# Reading a Nanobody Interface on an Mrr-like N-terminal Domain

## The surface the binder covers

The surface in question is largely basic: arginines and lysines surround a small greasy patch, an edge of strand with exposed backbone, and a few acidic or polar residues. It belongs to a restriction system protein Mrr-like N-terminal domain-containing protein from Bacteria candidate phyla. The binder is a nanobody. All structures and binding effects described here are computed by a prediction model; none has been measured at the bench.

Target sequence: MQKNSTKIANFSVNDLILFCIHSIVLNSEQCSFERLVKECFTLFPDTLKFSRYPIWPDSRKLDRPLRALRSEKLIIGDSKNYFILTKTGEEKALEVAKSLRQGKLL

Starting binder sequence: QVQLQESGGGSVQAGGSLRLSCVASGSISGILYMDWYRQAPGKQRELVAGISNEGSTNYGDFVKGRFTISRDNAKNTVYLQMDSLKPEDTAVYYCAAFKQFRPGIADAYWGHGTQVTVSS

Folding the sequences together gives this model.
Amino acid sequence: MQKNSTKIANFSVNDLILFCIHSIVLNSEQCSFERLVKECFTLFPDTLKFSRYPIWPDSRKLDRPLRALRSEKLIIGDSKNYFILTKTGEEKALEVAKSLRQGKLL
Amino acid sequence: QVQLQESGGGSVQAGGSLRLSCVASGSISGILYMDWYRQAPGKQRELVAGISNEGSTNYGDFVKGRFTISRDNAKNTVYLQMDSLKPEDTAVYYCAAFKQFRPGIADAYWGHGTQVTVSS
Repeated sequence: MQKNSTKIANFSVNDLILFCIHSIVLNSEQCSFERLVKECFTLFPDTLKFSRYPIWPDSRKLDRPLRALRSEKLIIGDSKNYFILTKTGEEKALEVAKSLRQGKLL
Repeated sequence: QVQLQESGGGSVQAGGSLRLSCVASGSISGILYMDWYRQAPGKQRELVAGISNEGSTNYGDFVKGRFTISRDNAKNTVYLQMDSLKPEDTAVYYCAAFKQFRPGIADAYWGHGTQVTVSS
């Protein structure tokens, strides 16, 4: 756990969220905001937990990363609808997935 | 496959207004989102506003409240109403369209851009 937490700290939050969007899309699910919160908290709980209530996700932590991913043209969509990847976003997500597997963090 | 033509750029005094238009043509079936981006010299391209085919809107933090995105589906046109313009808004404004490529994946198409210049 501590070793995995250290290796997760070498990935940007934006990269981890992009990976989560891709994971949902690969599972043939619609990536709503709520579904994304669940996926990110399941896979990377240290990234999304409340400081005082660590068994609960703090969905506010997704806001700035999602705007950054939109500005980088890696995703489109919004929290009131759903998110999809651009082709560039898919390519980046695959690179992140490869790096996570090589680091044994999945 | 998708062609985008921006118009409505130009020069305006600080505090003024401009309305940008972006007309989509070609293989436009399956466009899910249309966005406006801007790029000032020496800066990264940044999101200004976006609108979905269902009318859901979003804005970059820096322009929220001064700009309004809208669309006319019958004309395949997206508009950016830009009010209370500041010299910092001087940039090339690009229209982008995101067309469904596979479930959950979109391909991006870009216009050539239209210059907006705001004088102090």

Residues are numbered sequentially along each chain as shown.

In the starting design, the binder's Asp35 and Asp61 form salt bridges with the target's Arg70 and Arg67. The binder's Tyr33 and Phe98 cover the target's Ile76. Its third loop, CDR3, runs beside the target's Leu85, pairs Asp107 with Lys87, and pairs Arg102 with Glu90. This design is the first current lead.

## The Asp78 loop and the Leu85 strand

Q: Round 1 makes the edit Ser56Asn/Phe98Met. In the current lead, the binder's Ser56, in CDR2, hydrogen-bonds to the target's Asp78, while Phe98, in CDR3, packs against the target's Ile76 and Thr86. What happens when both change?

A: The pair is predicted to weaken binding greatly, so the lead stays as it was. No reliable placement emerges, and new contacts cannot be read. Methionine lacks phenylalanine's aromatic ring, which may matter beside Ile76, but this round cannot separate the two edits.

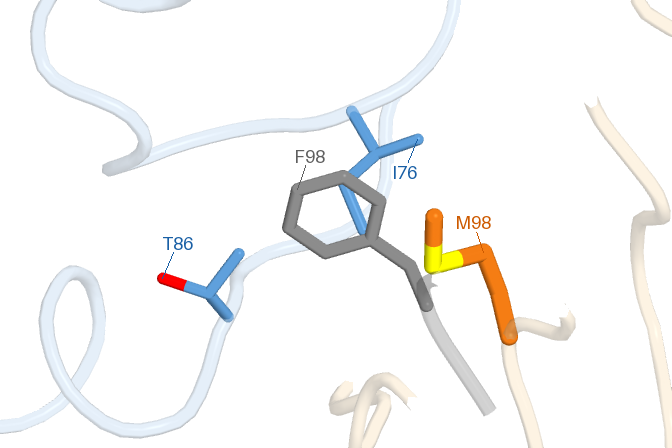
Close-up of Phe98Met, with the old side chain in gray, the new one in orange, and the target's Ile76 and Thr86 in blue. These views use one predicted model apiece and draw its polar contacts as dashes; the text goes by what most predictions agree on, which may be fewer bonds.

Q: Round 2 tries Gly104Tyr alone. The binder's Gly104, in CDR3, has no side chain to offer, but its backbone hydrogen-bonds to the backbone of the target's Leu85. Does a large aromatic help here?

A: This variant ranks lower than the current lead, which is kept. The binder is placed differently, with Tyr104 against the target's Leu100 and the Leu85 backbone bond gone. The contacts show the move but not its cause.

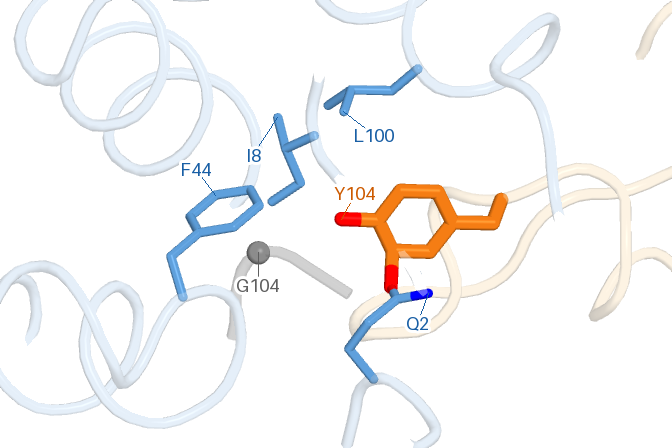
Close-up of Gly104Tyr, the old binder laid onto the new pose, with the target's Gln2, Ile8, Phe44 and Leu100.

Q: Round 3 makes Ser56Asn on its own. The binder's Ser56 still starts with its hydrogen bond to the target's Asp78. Does a longer polar side chain change the picture?

A: Predicted affinity is about unchanged, and the lead is not replaced. Asn56 only grazes the target's Asp78 and Asn81. Serine and asparagine are both polar and uncharged, which may be why the swap costs so little. It also casts more suspicion on Phe98Met in round 1.

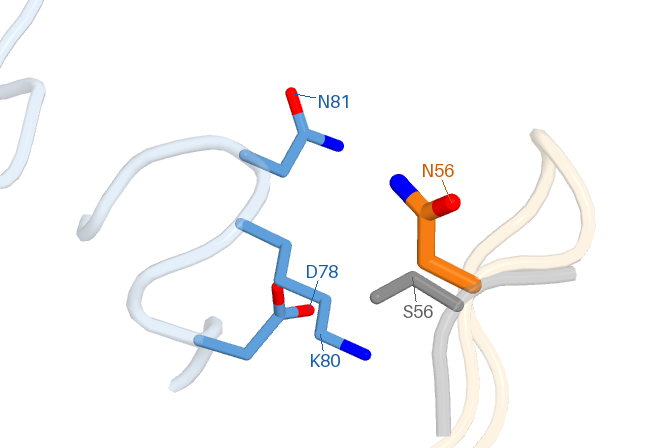
Close-up of Ser56Asn, with the target's Asp78, Lys80 and Asn81.

## The Lys87 and Glu90 side

Q: Round 4 combines Glu54Gly/Ile105Val. The binder's Glu54, in CDR2, hydrogen-bonds to the target's Asn81; Ile105, in CDR3, packs on the target's Leu85, Lys87 and Glu90. What follows from trimming both?

A: Binding is predicted to weaken, and the lead stands. The binder settles elsewhere: Gly54 has no steady partner, and Val105 merely brushes the target's Lys104. Glycine cannot replace glutamate's polar side chain, a plausible part of the loss, though the edits are not separated here.

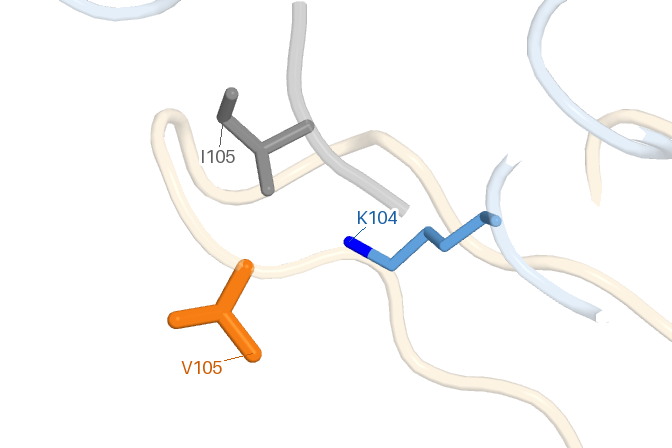
Close-up of Ile105Val, the old binder laid onto the new pose, with the target's Lys104.

Q: Round 5 makes Gln100Asp. The binder's Gln100, in CDR3, has no steady contact with the target. Can a new negative charge at this idle position matter?

A: It ranks lower, so Gln100 remains in the lead. The predicted pose changes, and Asp100 comes only marginally near the target's Lys104. Attraction between the new acid and a basic surface might favor another placement, but so slight a contact is thin evidence.

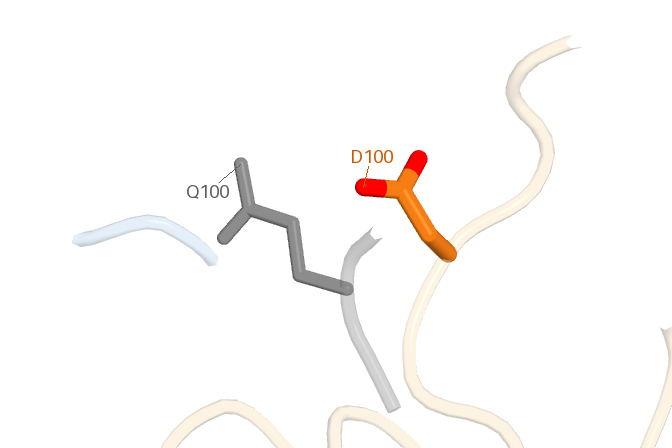
Close-up of Gln100Asp, the old binder laid onto the new pose, with no target residue close enough to be drawn.

Q: Round 6 pairs Ile105Val/Asp107Glu. In the lead, the binder's Ile105 packs on the target's Leu85, Lys87 and Glu90, and Asp107 both packs on and forms a salt bridge with the target's Lys87. Do these conservative swaps shift anything?

A: There is next to no predicted change in affinity, and the lead is retained. Val105 keeps the target's Leu85 and Lys87 but loses Glu90; Glu107 keeps both its packing and its salt bridge with Lys87. The likely reason is that greasy stays greasy and acid stays acid. Since valine is tolerated in this pairing, the lost Glu54 looks the likelier culprit in round 4, without proof.

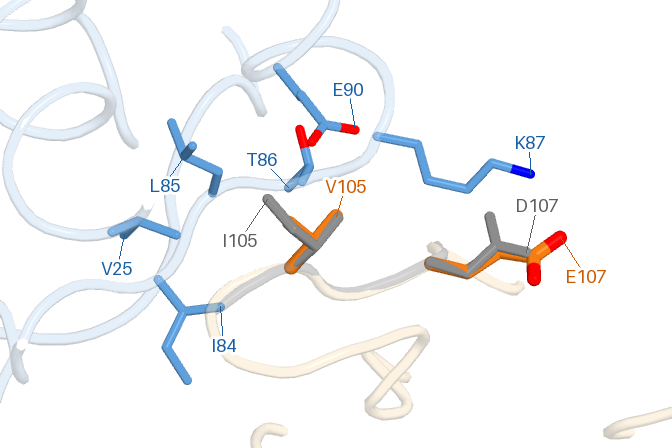
Close-up of Ile105Val/Asp107Glu, with the target's Val25, Ile84, Leu85, Thr86, Lys87 and Glu90.

Q: Round 7 makes Phe98Tyr/Gly104Phe. The binder's Phe98 packs on the target's Ile76 and Thr86, and Gly104 makes its backbone bond to the target's Leu85. How does this aromatic pair fare?

A: It ranks far lower, and neither edit is carried forward. The prediction yields no dependable pose, so neither residue's new contacts can be described. Tyrosine adds a polar hydroxyl to a side chain that had packed beside Ile76, a possible cost, but Phe104 could equally be responsible.

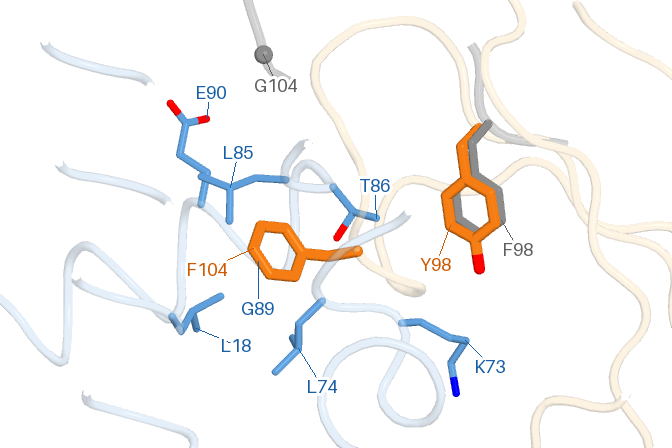
Close-up of Phe98Tyr/Gly104Phe, the variant laid onto the earlier design's pose, with target residues including Leu85, Thr86 and Glu90.

## Arg70 and the strand backbone

Q: Round 8 tries Asn58Ile. The binder's Asn58, in CDR2, hydrogen-bonds to the target's Arg70 and packs on the target's Asp78. What if it becomes purely hydrophobic?

A: Predicted affinity decreases sharply, and the lead keeps Asn58. No trustworthy arrangement is found for Ile58. Isoleucine's side chain cannot hydrogen-bond, so losing the polar link to Arg70 is a likely reason.

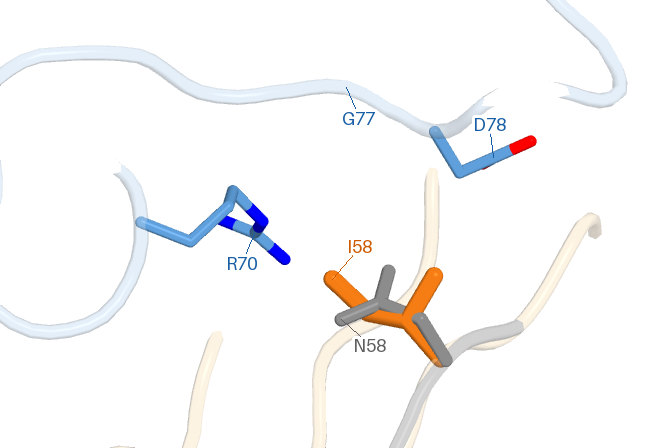
Close-up of Asn58Ile, the variant laid onto the earlier design's pose, with the target's Arg70, Gly77 and Asp78.

Q: Round 9 combines Gly104Gln/Ala106Val. Both CDR3 residues hydrogen-bond through their backbones, Gly104 to the target's Leu85 and Ala106 to Leu85 and Lys87; Ala106 also packs on the target's Ile84. Can both side chains grow?

A: Together they are predicted to weaken binding severely, leaving the lead untouched. The binder has no clear predicted position, so the contacts do not explain the drop or show which edit matters more.

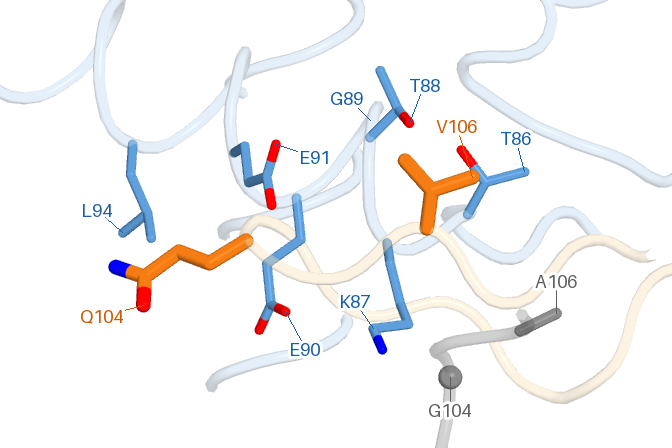
Close-up of Gly104Gln/Ala106Val, the variant laid onto the earlier design's pose, with target residues including Thr86, Lys87 and Glu90.

## CDR3 residues 101 and 102, and CDR2 residue 56

Q: Round 10 makes Phe101Trp. The binder's Phe101, in CDR3, packs on the target's Lys87. Is a bigger aromatic an advantage?

A: The variant ranks lower, and Phe101 stays in the lead. The pose shifts: Trp101 now lies against the target's Phe19 and Arg101, while the binder's Tyr37 and Asn58 lose their hydrogen bonds to Arg70. Tryptophan's extra size may be hard to accommodate over Lys87.

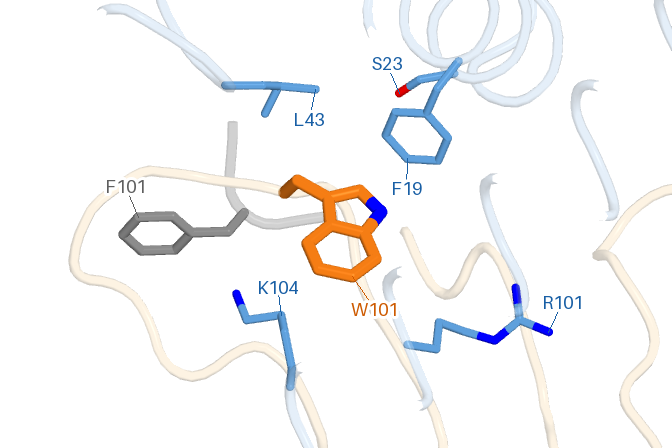
Close-up of Phe101Trp, the old binder laid onto the new pose, with the target's Phe19, Ser23, Leu43, Arg101 and Lys104.

Q: Round 11 makes Arg102His. The binder's Arg102, in CDR3, forms a salt bridge with the target's Glu90. Will histidine serve?

A: Binding is predicted to weaken by a large margin, so arginine is kept. No pose can be relied on. Histidine is shorter and usually carries little positive charge at neutral pH, so a weaker pairing with Glu90 is the probable cause.

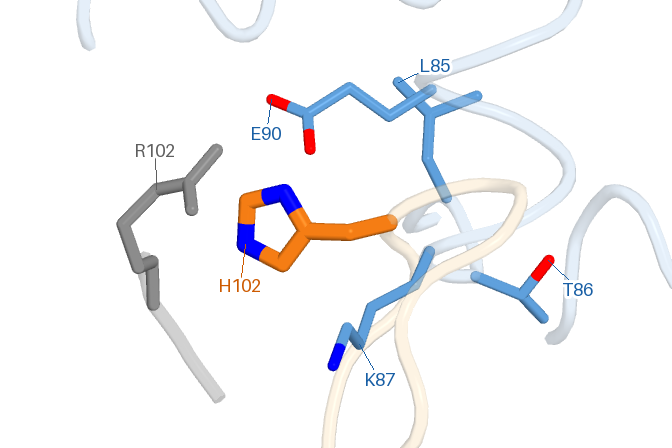
Close-up of Arg102His, the variant laid onto the earlier design's pose, with the target's Leu85, Thr86, Lys87 and Glu90.

Q: Round 12 joins Ser56Asn/Arg102Gly. The binder's Ser56 hydrogen-bonds to the target's Asp78, and Arg102 holds its salt bridge with the target's Glu90. What does this combination do?

A: It ranks lower than the lead, which does not change. Asn56 barely reaches the target's Asn81, and Gly102 touches nothing steadily. As Ser56Asn alone makes little difference in round 3, the lost charge pairing with Glu90 is the likelier reason.

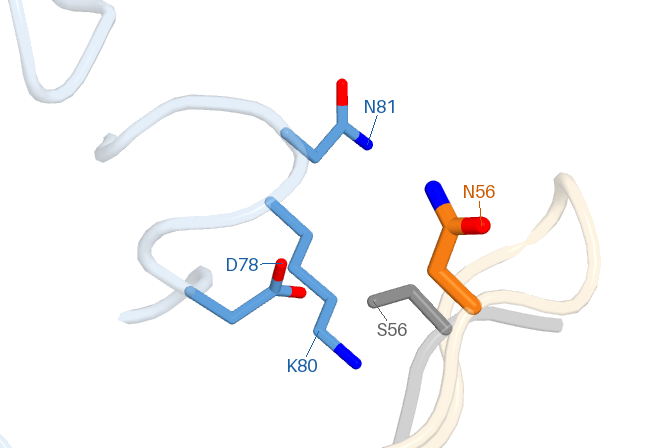
Close-up of Ser56Asn, with the target's Asp78, Lys80 and Asn81.

Q: Round 13 makes Ser56Leu. The same binder serine, hydrogen-bonded to the target's Asp78, now gives way to a hydrophobic residue. Is that acceptable?

A: Predicted affinity decreases, and Ser56 is retained. The binder adopts another pose, with Leu56 against the target's Leu94. Leucine cannot hydrogen-bond to Asp78 through its side chain, which plausibly makes the original placement less favorable.

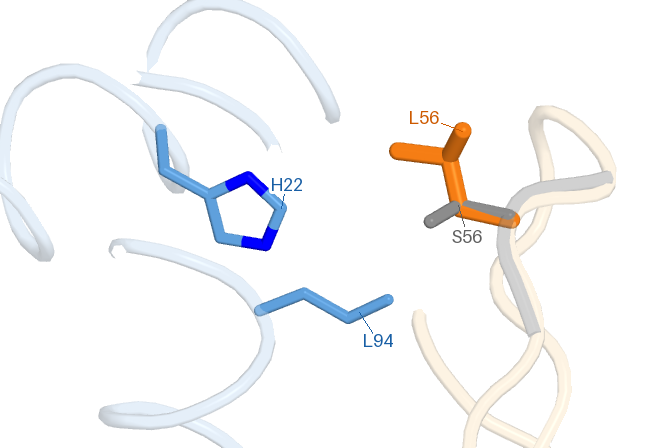
Close-up of Ser56Leu, the old binder laid onto the new pose, with the target's His22 and Leu94.

## The far end of CDR3 and the Ile76 patch

Q: Round 14 combines Gly104Tyr/Ala108Glu. The binder's Gly104 makes its backbone bond to the target's Leu85; Ala108, also in CDR3, has no steady target contact. What do an aromatic and an acid do together?

A: The pair is predicted to strengthen binding and becomes the current lead. Tyr104 packs on the target's Val25, Ser28, Glu29, Gln30 and Tyr82 while keeping the Leu85 backbone bond, and Glu108 hydrogen-bonds to the target's Thr88. Some packing by the binder's Asp61 and Ile105 is lost. New aromatic and polar contacts plausibly explain the gain. Tyr104 alone ranks lower in round 2, so the benefit belongs to the pair; Glu108 alone is untested.

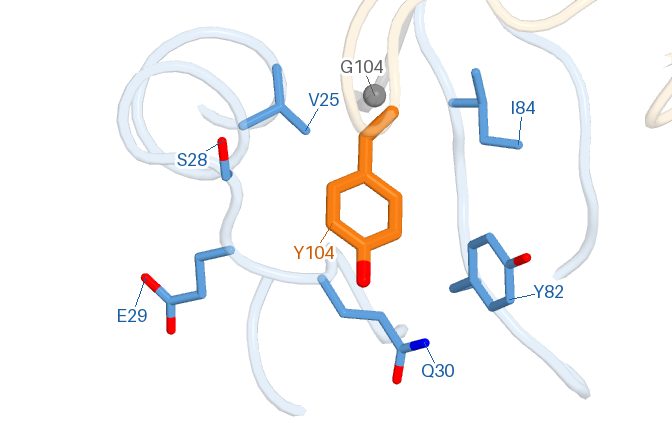
Close-up of Gly104Tyr, with the target's Val25, Ser28, Glu29, Gln30, Tyr82 and Ile84.

Q: Round 15 adds Tyr33Trp to that lead. The binder's Tyr33, in CDR1, packs on the target's Ile76 and Gly77 and hydrogen-bonds to the target's Asp78. Is the hydroxyl worth more than a larger ring system?

A: The tryptophan version ranks higher and becomes the current lead, now carrying Trp33, Tyr104 and Glu108. Trp33 keeps Ile76 and Gly77 but gives up Asp78, and the binder's Ser56 loses its Asp78 bond too. Meanwhile Glu108 gains contact with the target's Thr86. Tryptophan's larger aromatic surface probably outweighs the lost polar contacts.

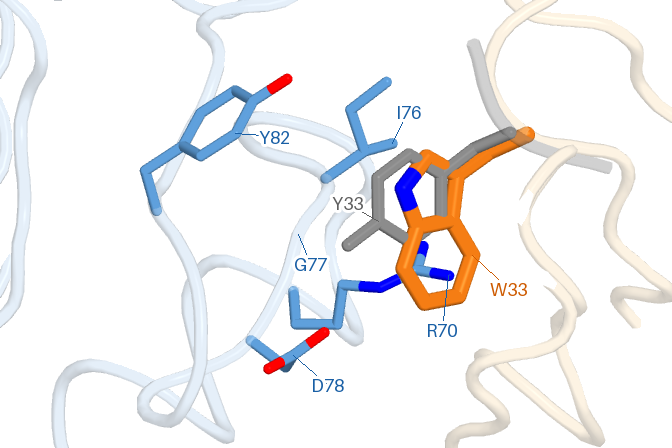
Close-up of Tyr33Trp, with the target's Arg70, Ile76, Gly77, Asp78 and Tyr82.

Q: Round 16 makes Asn58Arg/Tyr104Leu. The binder's Asn58 hydrogen-bonds to the target's Arg70; Tyr104 packs on the target's Val25, Ser28, Glu29, Gln30 and Tyr82, with its backbone bonded to Leu85. What do these replacements bring?

A: They are predicted to weaken binding greatly, and the lead stays put. Arg58 packs on the target's Asp78 but loses the bond to Arg70. Leu104 keeps much of the old footprint and the backbone bond, exchanging Tyr82 for Ile84. The lost Asn58 bond may contribute, as in round 8, yet the surviving contacts do not fully explain so large a fall.

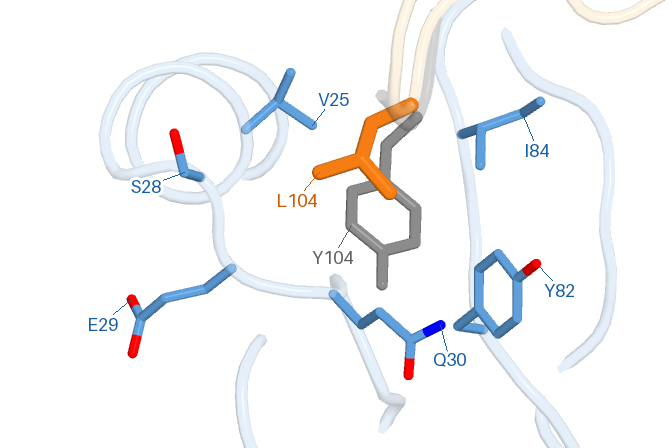
Close-up of Tyr104Leu, with the target's Val25, Ser28, Glu29, Gln30, Tyr82 and Ile84.

Q: Round 17 makes Ile105Pro. In this lead, the binder's Ile105 packs on the target's Glu90, between two residues whose backbones bond to the target's strand. Can proline sit there?

A: It ranks far lower, and Ile105 is kept. The predicted placement is too uncertain to interpret. Proline's rigid ring may disturb the loop, but no contact confirms this.

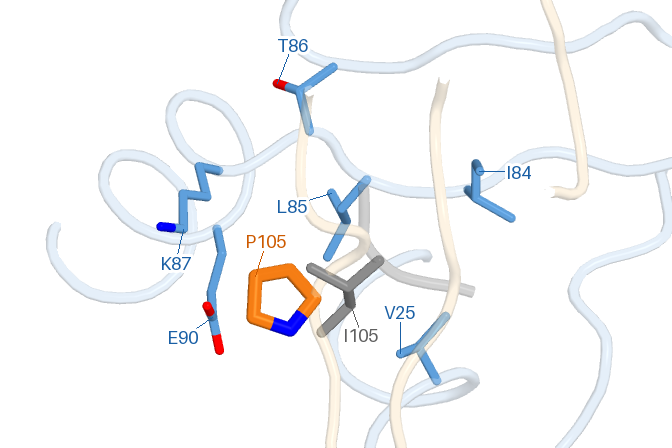
Close-up of Ile105Pro, with the target's Val25, Ile84, Leu85, Thr86, Lys87 and Glu90.

Q: Round 18 combines Asp35Trp/Gly50His. The binder's Asp35, in CDR1, forms a salt bridge with the target's Arg70, and Gly50, in CDR2, lies at the margin of that same arginine. What if both become large rings?

A: Predicted affinity decreases heavily, so the lead survives. Trp35 packs on the target's Ile76 and His50 on Asp78, but the salt bridge is gone, as are Tyr37's contacts with the target's Arg70 and Lys73. Losing the negative charge opposite Arg70 is a likely reason, although the edits are not isolated.

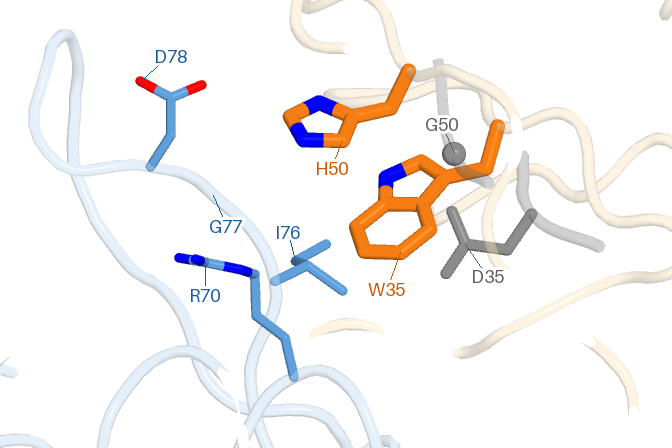
Close-up of Asp35Trp/Gly50His, with the target's Arg70, Ile76, Gly77 and Asp78.

## The whole interface

The best design overall carries Tyr33Trp, Gly104Tyr and Ala108Glu, and ranks far above the start.

Final binder sequence: QVQLQESGGGSVQAGGSLRLSCVASGSISGILWMDWYRQAPGKQRELVAGISNEGSTNYGDFVKGRFTISRDNAKNTVYLQMDSLKPEDTAVYYCAAFKQFRPYIADEYWGHGTQVTVSS

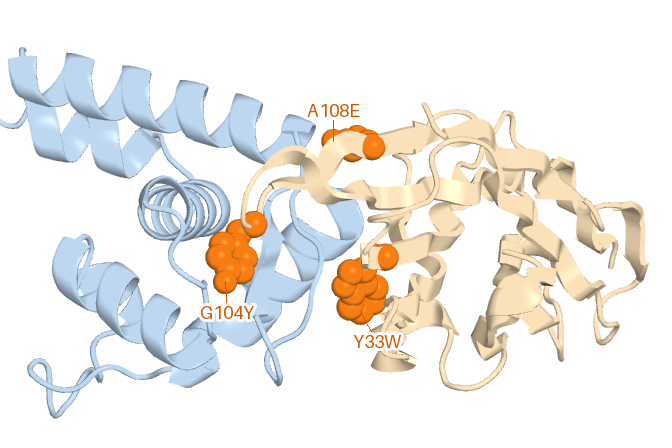
The whole final complex, with the target in pale blue, the binder in pale orange, and the side chains that differ from the start as orange spheres.

## What this target wants from a binder

The predictions favor matching charge to charge. Acids suit the target's basic residues: Asp35 faces Arg70, Asp61 faces Arg67, and Asp107 faces Lys87, where glutamate also seems acceptable. The target's Glu90 wants a positive partner, and Arg102 serves better than histidine, or than glycine tested alongside Asn56.

Over the target's Ile76 and Gly77, a broad aromatic at position 33 is favored, with tryptophan ahead of tyrosine. Phe98 is best kept, though its replacements were tested only in pairs. At 101, phenylalanine is preferred to tryptophan, so bigger is not always better.

Polar positions deserve respect. Asn58 should keep its link to Arg70. Position 56 accepts serine or asparagine but not leucine. At 104, tyrosine is favored together with Glu108, not by itself. Position 105 suits isoleucine, probably tolerates valine, and disfavors proline. The predictions advise against adding an acid at 100, and leave open how much Glu54 and Ala106 matter individually.